# Fitting a Minibinder to a Phage Tail-Completion Protein

Let's begin with the surface our binder covers. On the tail-completion protein of an unclassified Caudoviricetes phage, a helix presents aromatic and acidic side chains, and a neighbouring stretch of strand and loop adds a tyrosine, an arginine and further acids. Against this patch sits a helical minibinder of 63 residues. Every structure and outcome we discuss is computed, and nothing is measured at the bench.

Target sequence: MTQLPEELVRDLLRENGMLDAFVDYRGRDRDAPVLQLFEFREDSLQTDQRCVFIRMTGDSSVTPHLIQNHQVVVGFVGLNVDSDIPVARFRADEIYNFFLDNFTQCQMHGLVPSRPGQPYTLGSKRRVFEITVDIQIGREAAQP

Starting binder: SLYAFMTRQAYEALISGDLEGAKREVLRRAIEEGKSPEFQELLILHVIRTHVLIEYYLAADRQ

Here is the predicted structure of the unmutated complex.
Amino acid sequence: MTQLPEELVRDLLRENGMLDAFVDYRGRDRDAPVLQLFEFREDSLQTDQRCVFIRMTGDSSVTPHLIQNHQVVVGFVGLNVDSDIPVARFRADEIYNFFLDNFTQCQMHGLVPSRPGQPYTLGSKRRVFEITVDIQIGREAAQP
Amino acid sequence: SLYAFMTRQAYEALISGDLEGAKREVLRRAIEEGKSPEFQELLILHVIRTHVLIEYYLAADRQ
Repeated sequence: MTQLPEELVRDLLRENGMLDAFVDYRGRDRDAPVLQLFEFREDSLQTDQRCVFIRMTGDSSVTPHLIQNHQVVVGFVGLNVDSDIPVARFRADEIYNFFLDNFTQCQMHGLVPSRPGQPYTLGSKRRVFEITVDIQIGREAAQP
Repeated sequence: SLYAFMTRQAYEALISGDLEGAKREVLRRAIEEGKSPEFQELLILHVIRTHVLIEYYLAADRQ
């Protein structure tokens, strides 16, 4: 059975608590973000919900006999208040650090994250912090 | 998972500036659960990285 790249990243994050409720840098408890796969749908979020979305971006490249290369975006979407910007950025940085620590996991070899750069702002004023992960899936790595 | 060992107590220690206390807390649990020395080293690197991150964000709030 072959999982989609977004599903592999979701499983990795979920297994490691990256999609759970978290403690922020000031020690405050924060609710788990809502998870969305394949596309981000802002209109489905309640005002008190942060979101993690996971989608593929760009073209995948494949060495025909050995390795599939994919680029997956993990977006952390904060609340629509400015005071949430450092909270959301902190959690996004933690997820980035997780990828740095776990770049060879299970079915994903060569997992290479890009640090979240400048966030972008949605029409709702929420900030989005994107982590781009280049992943390599080999024939052997694609099976548990 | 490295993150299963990042407890509230570990975060509280890092926020208070007690890096060595945070290391002791996570290592205690890792050793109790039989994690390899290699895993313990990765856990410590993660604690240090989280410490740096927390200090960065706390410092930014004071500015």

The binder's first helix meets target V23, Y25, R26 and D29, while its third helix runs along target P86 to D101 and also reaches Y25 and R26. Each variant is built from the best binder so far, the working design, and compared with it. All substitutions are in the binder.

## I15->K, Y56->R and D61->E

The predicted verdict on I15->K, Y56->R and D61->E is greatly reduced binding. In the working design, I15 rests on target Y25 and R26, D61 hydrogen-bonds to Y25 and pairs with R26, and Y56 has no lasting contact. The variant cannot be placed reliably. Lysine beside the target's arginine may be repelled, but we cannot single out one substitution.

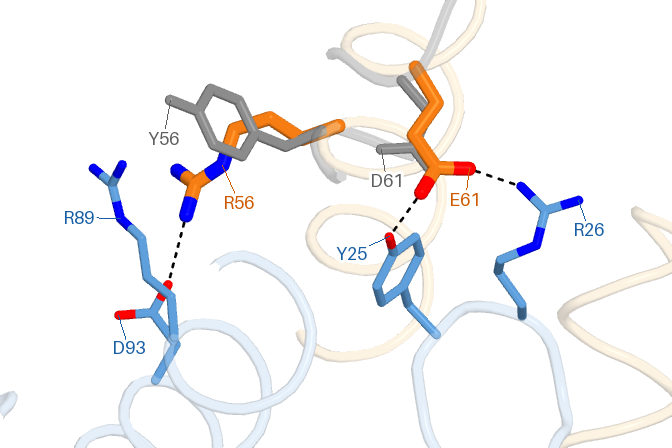
D61->E and Y56->R near target Y25, R26, R89 and D93, with old side chains gray, new ones orange and target residues blue. Throughout, dashed lines are the polar contacts of just the one model drawn; some don't hold up in repeat predictions, and the text doesn't count them.

## I15->L, R49->N and L58->V

With I15->L, R49->N and L58->V, predicted affinity falls steeply, and no clear binding arrangement emerges. Binder I15 and L58 normally lean on target Y25, while R49 forms a salt bridge with target D101 and a hydrogen bond to the backbone of N97. Short, neutral asparagine cannot supply that bridge, though the reshaped hydrophobic side chains may also contribute.

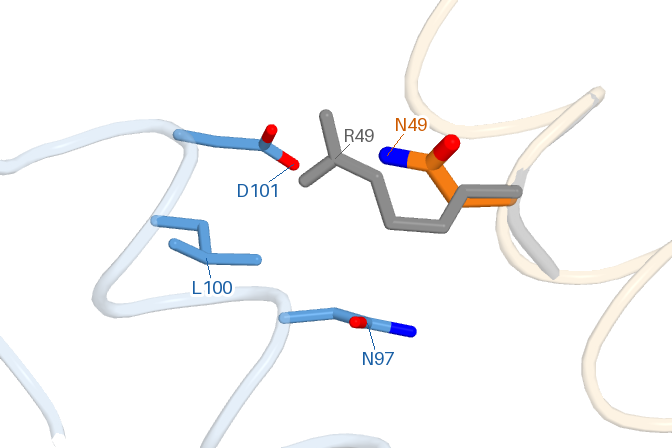
R49->N, laid onto the earlier pose, beside target N97, L100 and D101.

## R62->E

If R62->E goes into this binder, we expect the target to find it a far looser partner. R62 has no persistent contact, and the variant's placement is uncertain, so contacts don't explain this. Perhaps added negative charge is unwelcome near an acidic surface.

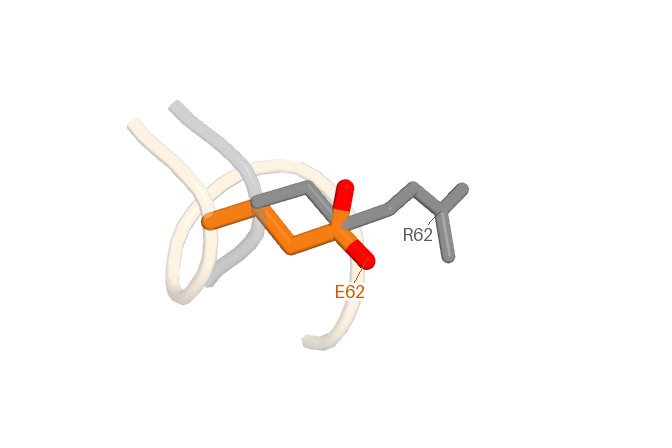
R62->E, laid onto the earlier pose, with no target residue close enough to draw.

## L58->F

Swapped into the working design, L58->F impairs modelled binding. The leucine sits against target Y25, whereas the phenylalanine variant has no dependable placement. Both are hydrophobic, so the trouble is plausibly the larger, rigid ring.

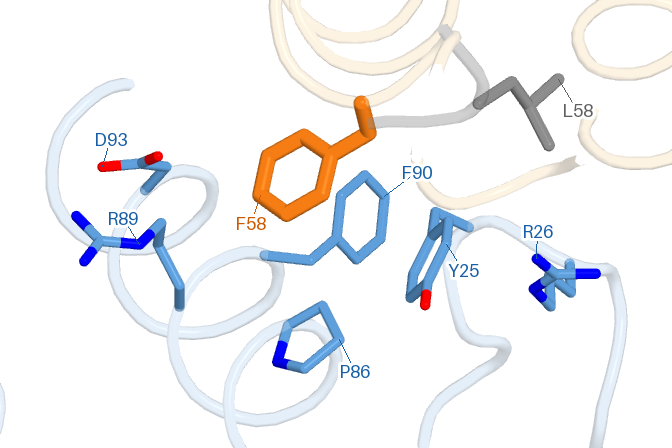
L58->F among target Y25, R26, P86 and F90.

## S1->R, L53->W and Y57->L

For the variant with S1->R, L53->W and Y57->L, computed affinity is much lower, and its docking is unresolved. Consider what it replaces. S1 hydrogen-bonds to target N16, and L53 covers target F90, D93 and E94. Y57 nestles among target Y25, P86, R89 and F90, hydrogen-bonding to D93. Leucine gives up both ring and hydroxyl, and tryptophan may crowd the helix, but the effects are entangled.

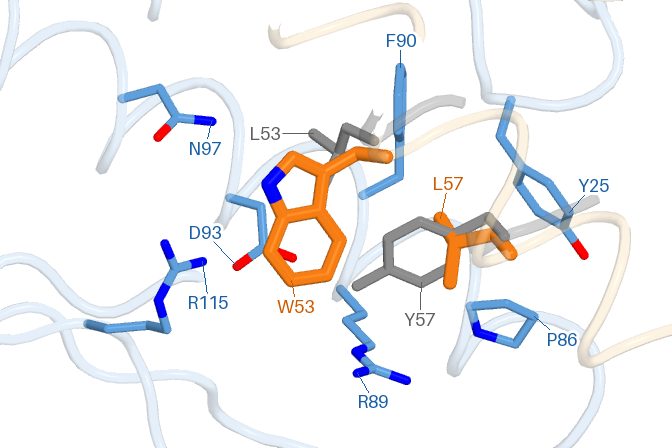
Y57->L and L53->W facing target Y25, P86, R89, F90 and D93.

## L53->H

L53->H is likely a setback, according to the prediction. We have no trustworthy position for the histidine, but a polar ring is presumably a poor replacement for leucine against target F90 and the carbon stems of D93 and E94.

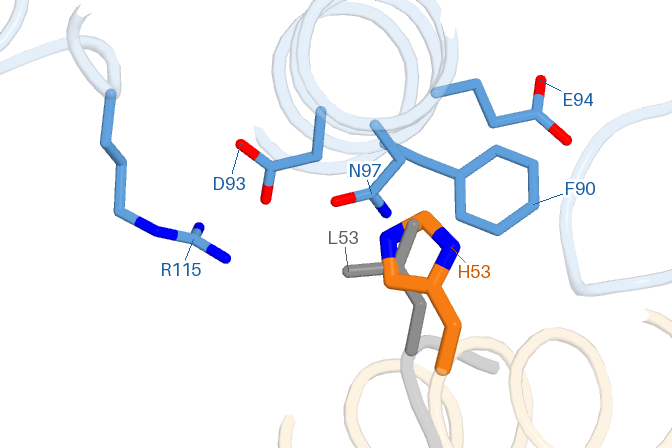
L53->H beside target F90, D93, E94 and N97.

## R49->E

The computed verdict on R49->E is sharply reduced binding, with no settled arrangement of the complex. This time the arginine changes alone. Glutamate would set a negative charge opposite target D101, probably turning a salt bridge into repulsion, and it cannot donate a hydrogen bond to the backbone of target N97.

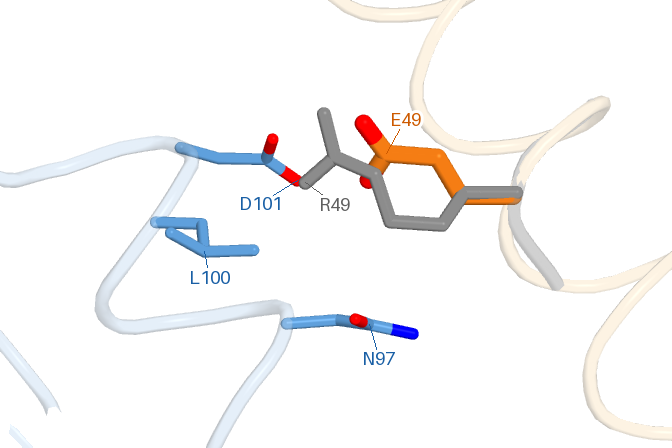
R49->E, laid onto the earlier pose, near target N97, L100 and D101.

## I15->D

With I15->D, the binder's predicted affinity falls, and its position becomes uncertain. You might imagine aspartate pairing with target R26. The result suggests that isoleucine's nonpolar contact with R26 and Y25 is worth more.

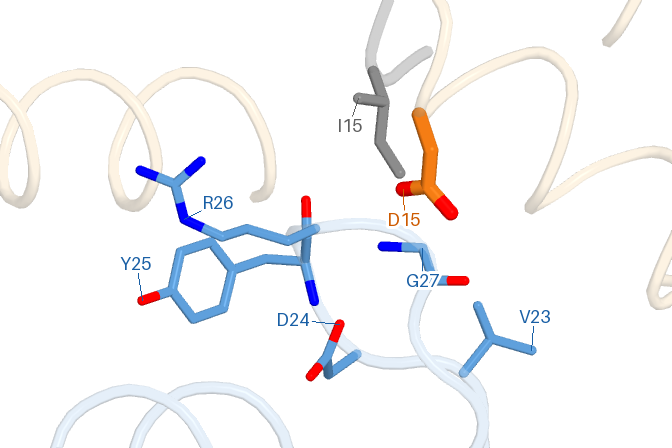
I15->D alongside target V23 through G27.

## I15->V

Give the binder I15->V, and the target is predicted to find it an essentially unchanged partner. Valine keeps the contact with target R26 and lets go of Y25, so a smaller hydrophobic side chain seems sufficient. With no gain, we keep isoleucine.

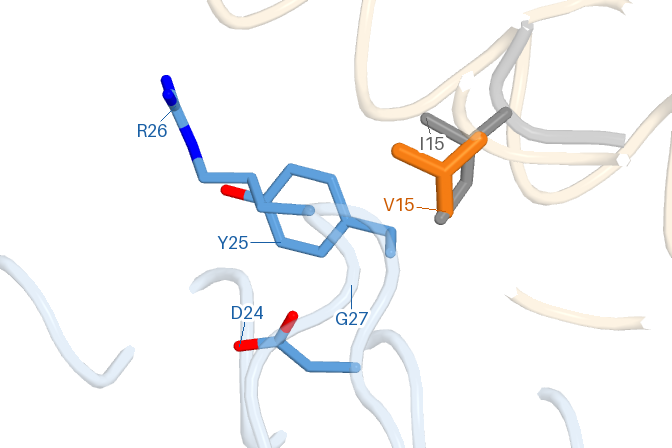
I15->V next to target D24, Y25, R26 and G27.

## I54->F

Placed in the working design, I54->F weakens computed binding. Isoleucine fits against both Y25 and F90 of the target, and the variant finds no convincing fit. There may be too little room for another ring. Our working design is still the starting sequence.

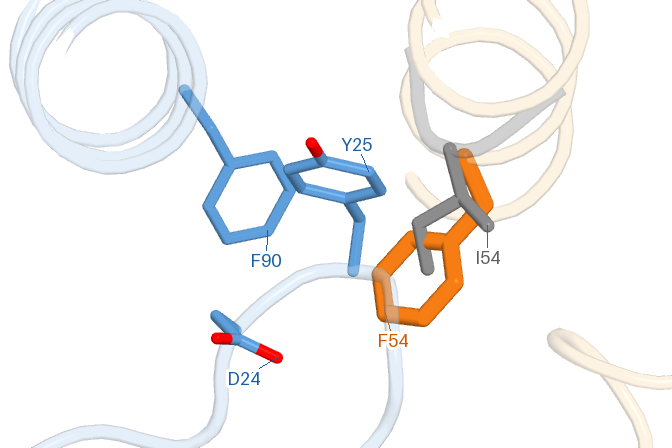
I54->F with target D24, Y25 and F90.

## L14->A, E38->R and T50->S

The variant with L14->A, E38->R and T50->S has higher predicted affinity and becomes the working design. Locally, little happens. Position 14 has no regular contact before or after, R38 now grazes target T104, and position 50 still only brushes target E94.

The binder as a whole, however, shifts. Its T7 settles onto target V23 and F90 and hydrogen-bonds to E94. Binder Y11 gives up target V23 and E94, and binder S1 stops resting on target N16. This reseating may underlie the gain, as may the more positive charge, but no one substitution can take the credit.

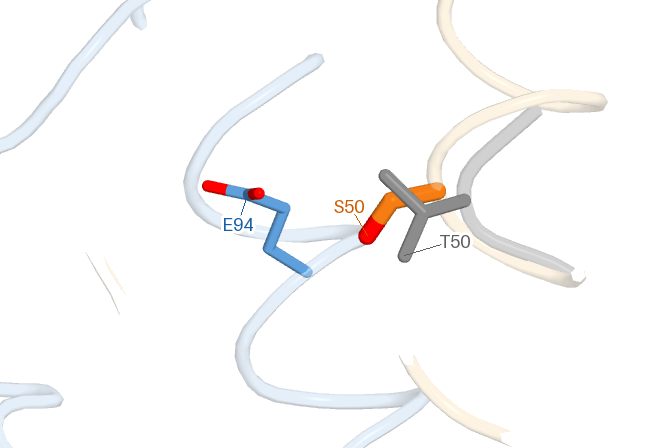
T50->S beside target E94.

## R8->F

R8->F is likely a major setback for predicted binding. R8 lies against target V23, hydrogen-bonds to the backbone of G27 and forms a salt bridge with D29. The variant has no well-defined placement, probably because phenylalanine can replace neither polar interaction.

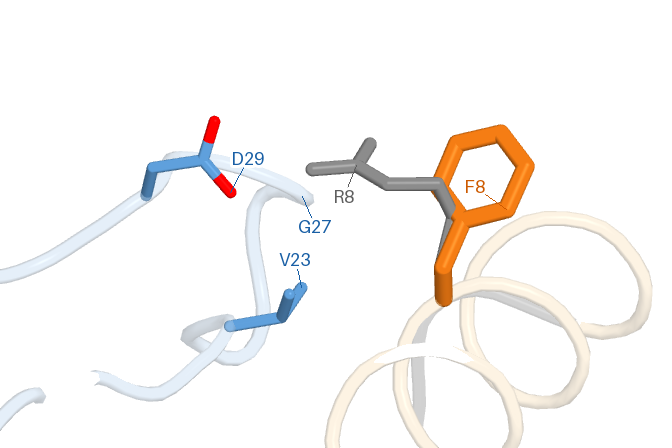
R8->F, laid onto the earlier pose, near target V23, G27 and D29.

## T7->E, L42->S and D61->E

The modelled verdict on T7->E, L42->S and D61->E is much weaker binding, without a reliable structure for the complex. Glutamate at 7 would face target E94, acid against acid. Serine would shrink the surface that L42 offers target D101, and a longer acid at 61 could misalign the bonds to target Y25 and R26. D61->E also appears in our first variant, but neither case isolates its effect.

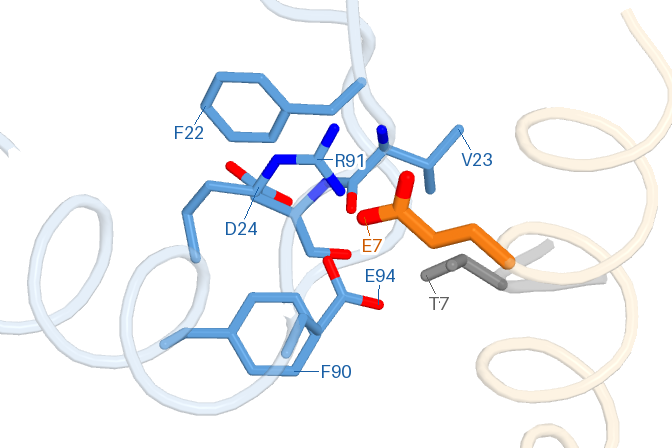
T7->E, laid onto the earlier pose, among target V23, F90, R91 and E94.

## Y3->R

With Y3->R, predicted affinity rises, and we carry the substitution forward. Tyrosine lies against target N16, M18 and F98. Arginine keeps M18, adds G17 and hydrogen-bonds to the backbone of N16, while binder H46 loses its contact with target F98. A flexible hydrogen-bond donor seems to suit this junction of helix and loop.

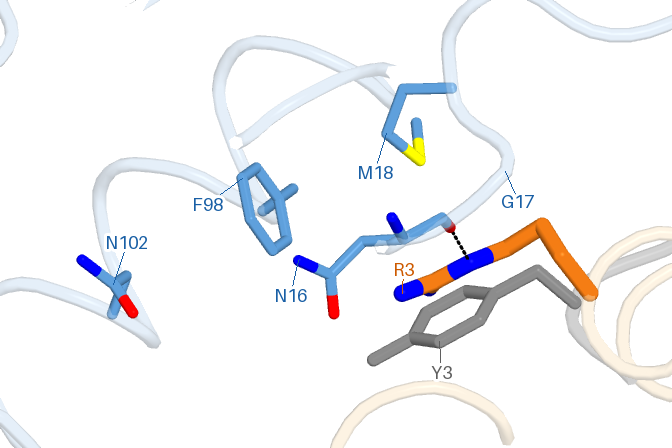
Y3->R near target N16, G17, M18 and F98.

## F39->M

If we introduce F39->M, the target is expected to hold the binder about as tightly as before. Phenylalanine only skims target N16, and methionine makes no consistent contact, which fits a peripheral position. F39 stays.

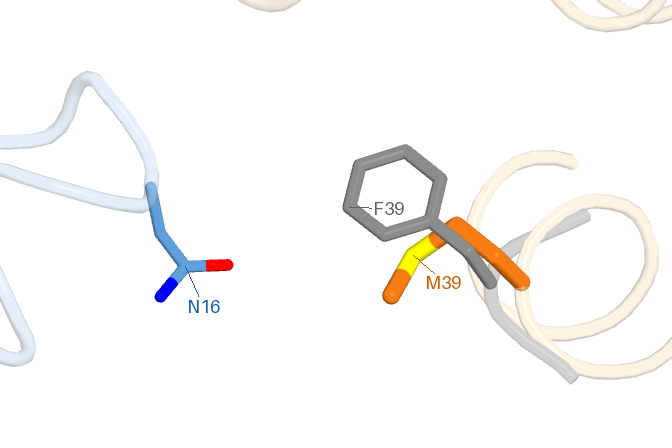
F39->M near target N16.

## M6->A

Swapped into the working design, M6->A boosts predicted binding, so we keep it. Neither side chain has a steady contact with the target, which suggests an indirect effect. Binder R3 gains a further hydrogen bond to target N16 and a contact with F98. At target D101, binder L42 gains contact while binder H46 loses its contact and hydrogen bond. Trimming the methionine may let its neighbours settle differently.

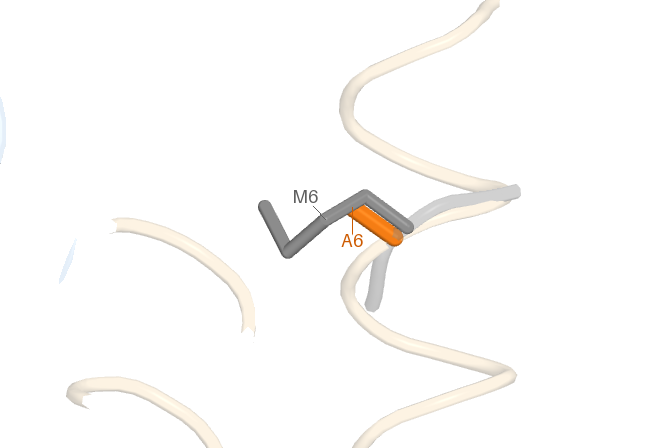
M6->A, with no target residue close enough to draw.

## What this target wants

Our best design combines Y3->R, M6->A, L14->A, E38->R and T50->S. It is predicted to bind far better than the starting binder, with a confidently modelled interface.

Final binder: SLRAFATRQAYEAAISGDLEGAKREVLRRAIEEGKSPRFQELLILHVIRSHVLIEYYLAADRQ

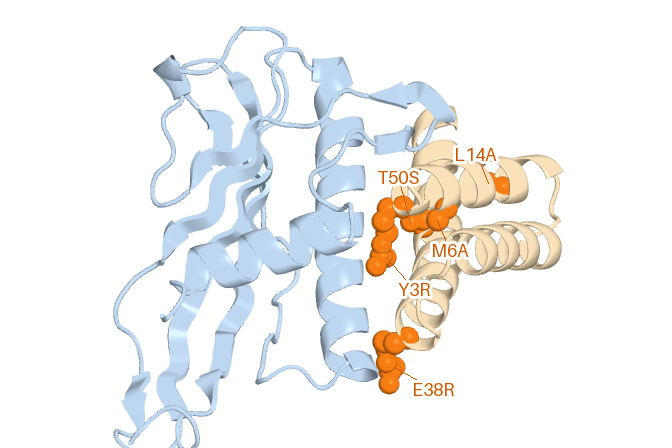
The final complex, with the target pale blue, the binder pale orange and side chains that differ from the start as orange spheres.

So what should you take away? The predictions favor a closely fitted hydrophobic centre over target Y25 and F90. Binder L53, I54 and L58 supply medium-sized aliphatic side chains, and Y57 adds a ring with a hydrogen bond to target D93, although it is never tested alone.

Around that centre, they favor complementary charges, with binder R8 facing target D29 and binder R49 facing target D101. Binder D61 likewise pairs with target R26, and an arginine at binder position 3 hydrogen-bonds to target N16. In the final model, the binder's polar T7, H46 and S50 all bond to target E94, its Y11 covers target Y25 to G27, and its R38, L42 and L45 extend the interface over target D101, Q105 and C106. Their individual contributions remain untested.

The predictions disfavor phenylalanine at binder positions 8, 54 and 58, histidine at 53, and acids at 15, 49 and 62. They favor keeping isoleucine or valine at 15, preserving the central packing and salt bridges, and exploring the edges, where even an alanine with no steady contact of its own can improve the modelled fit.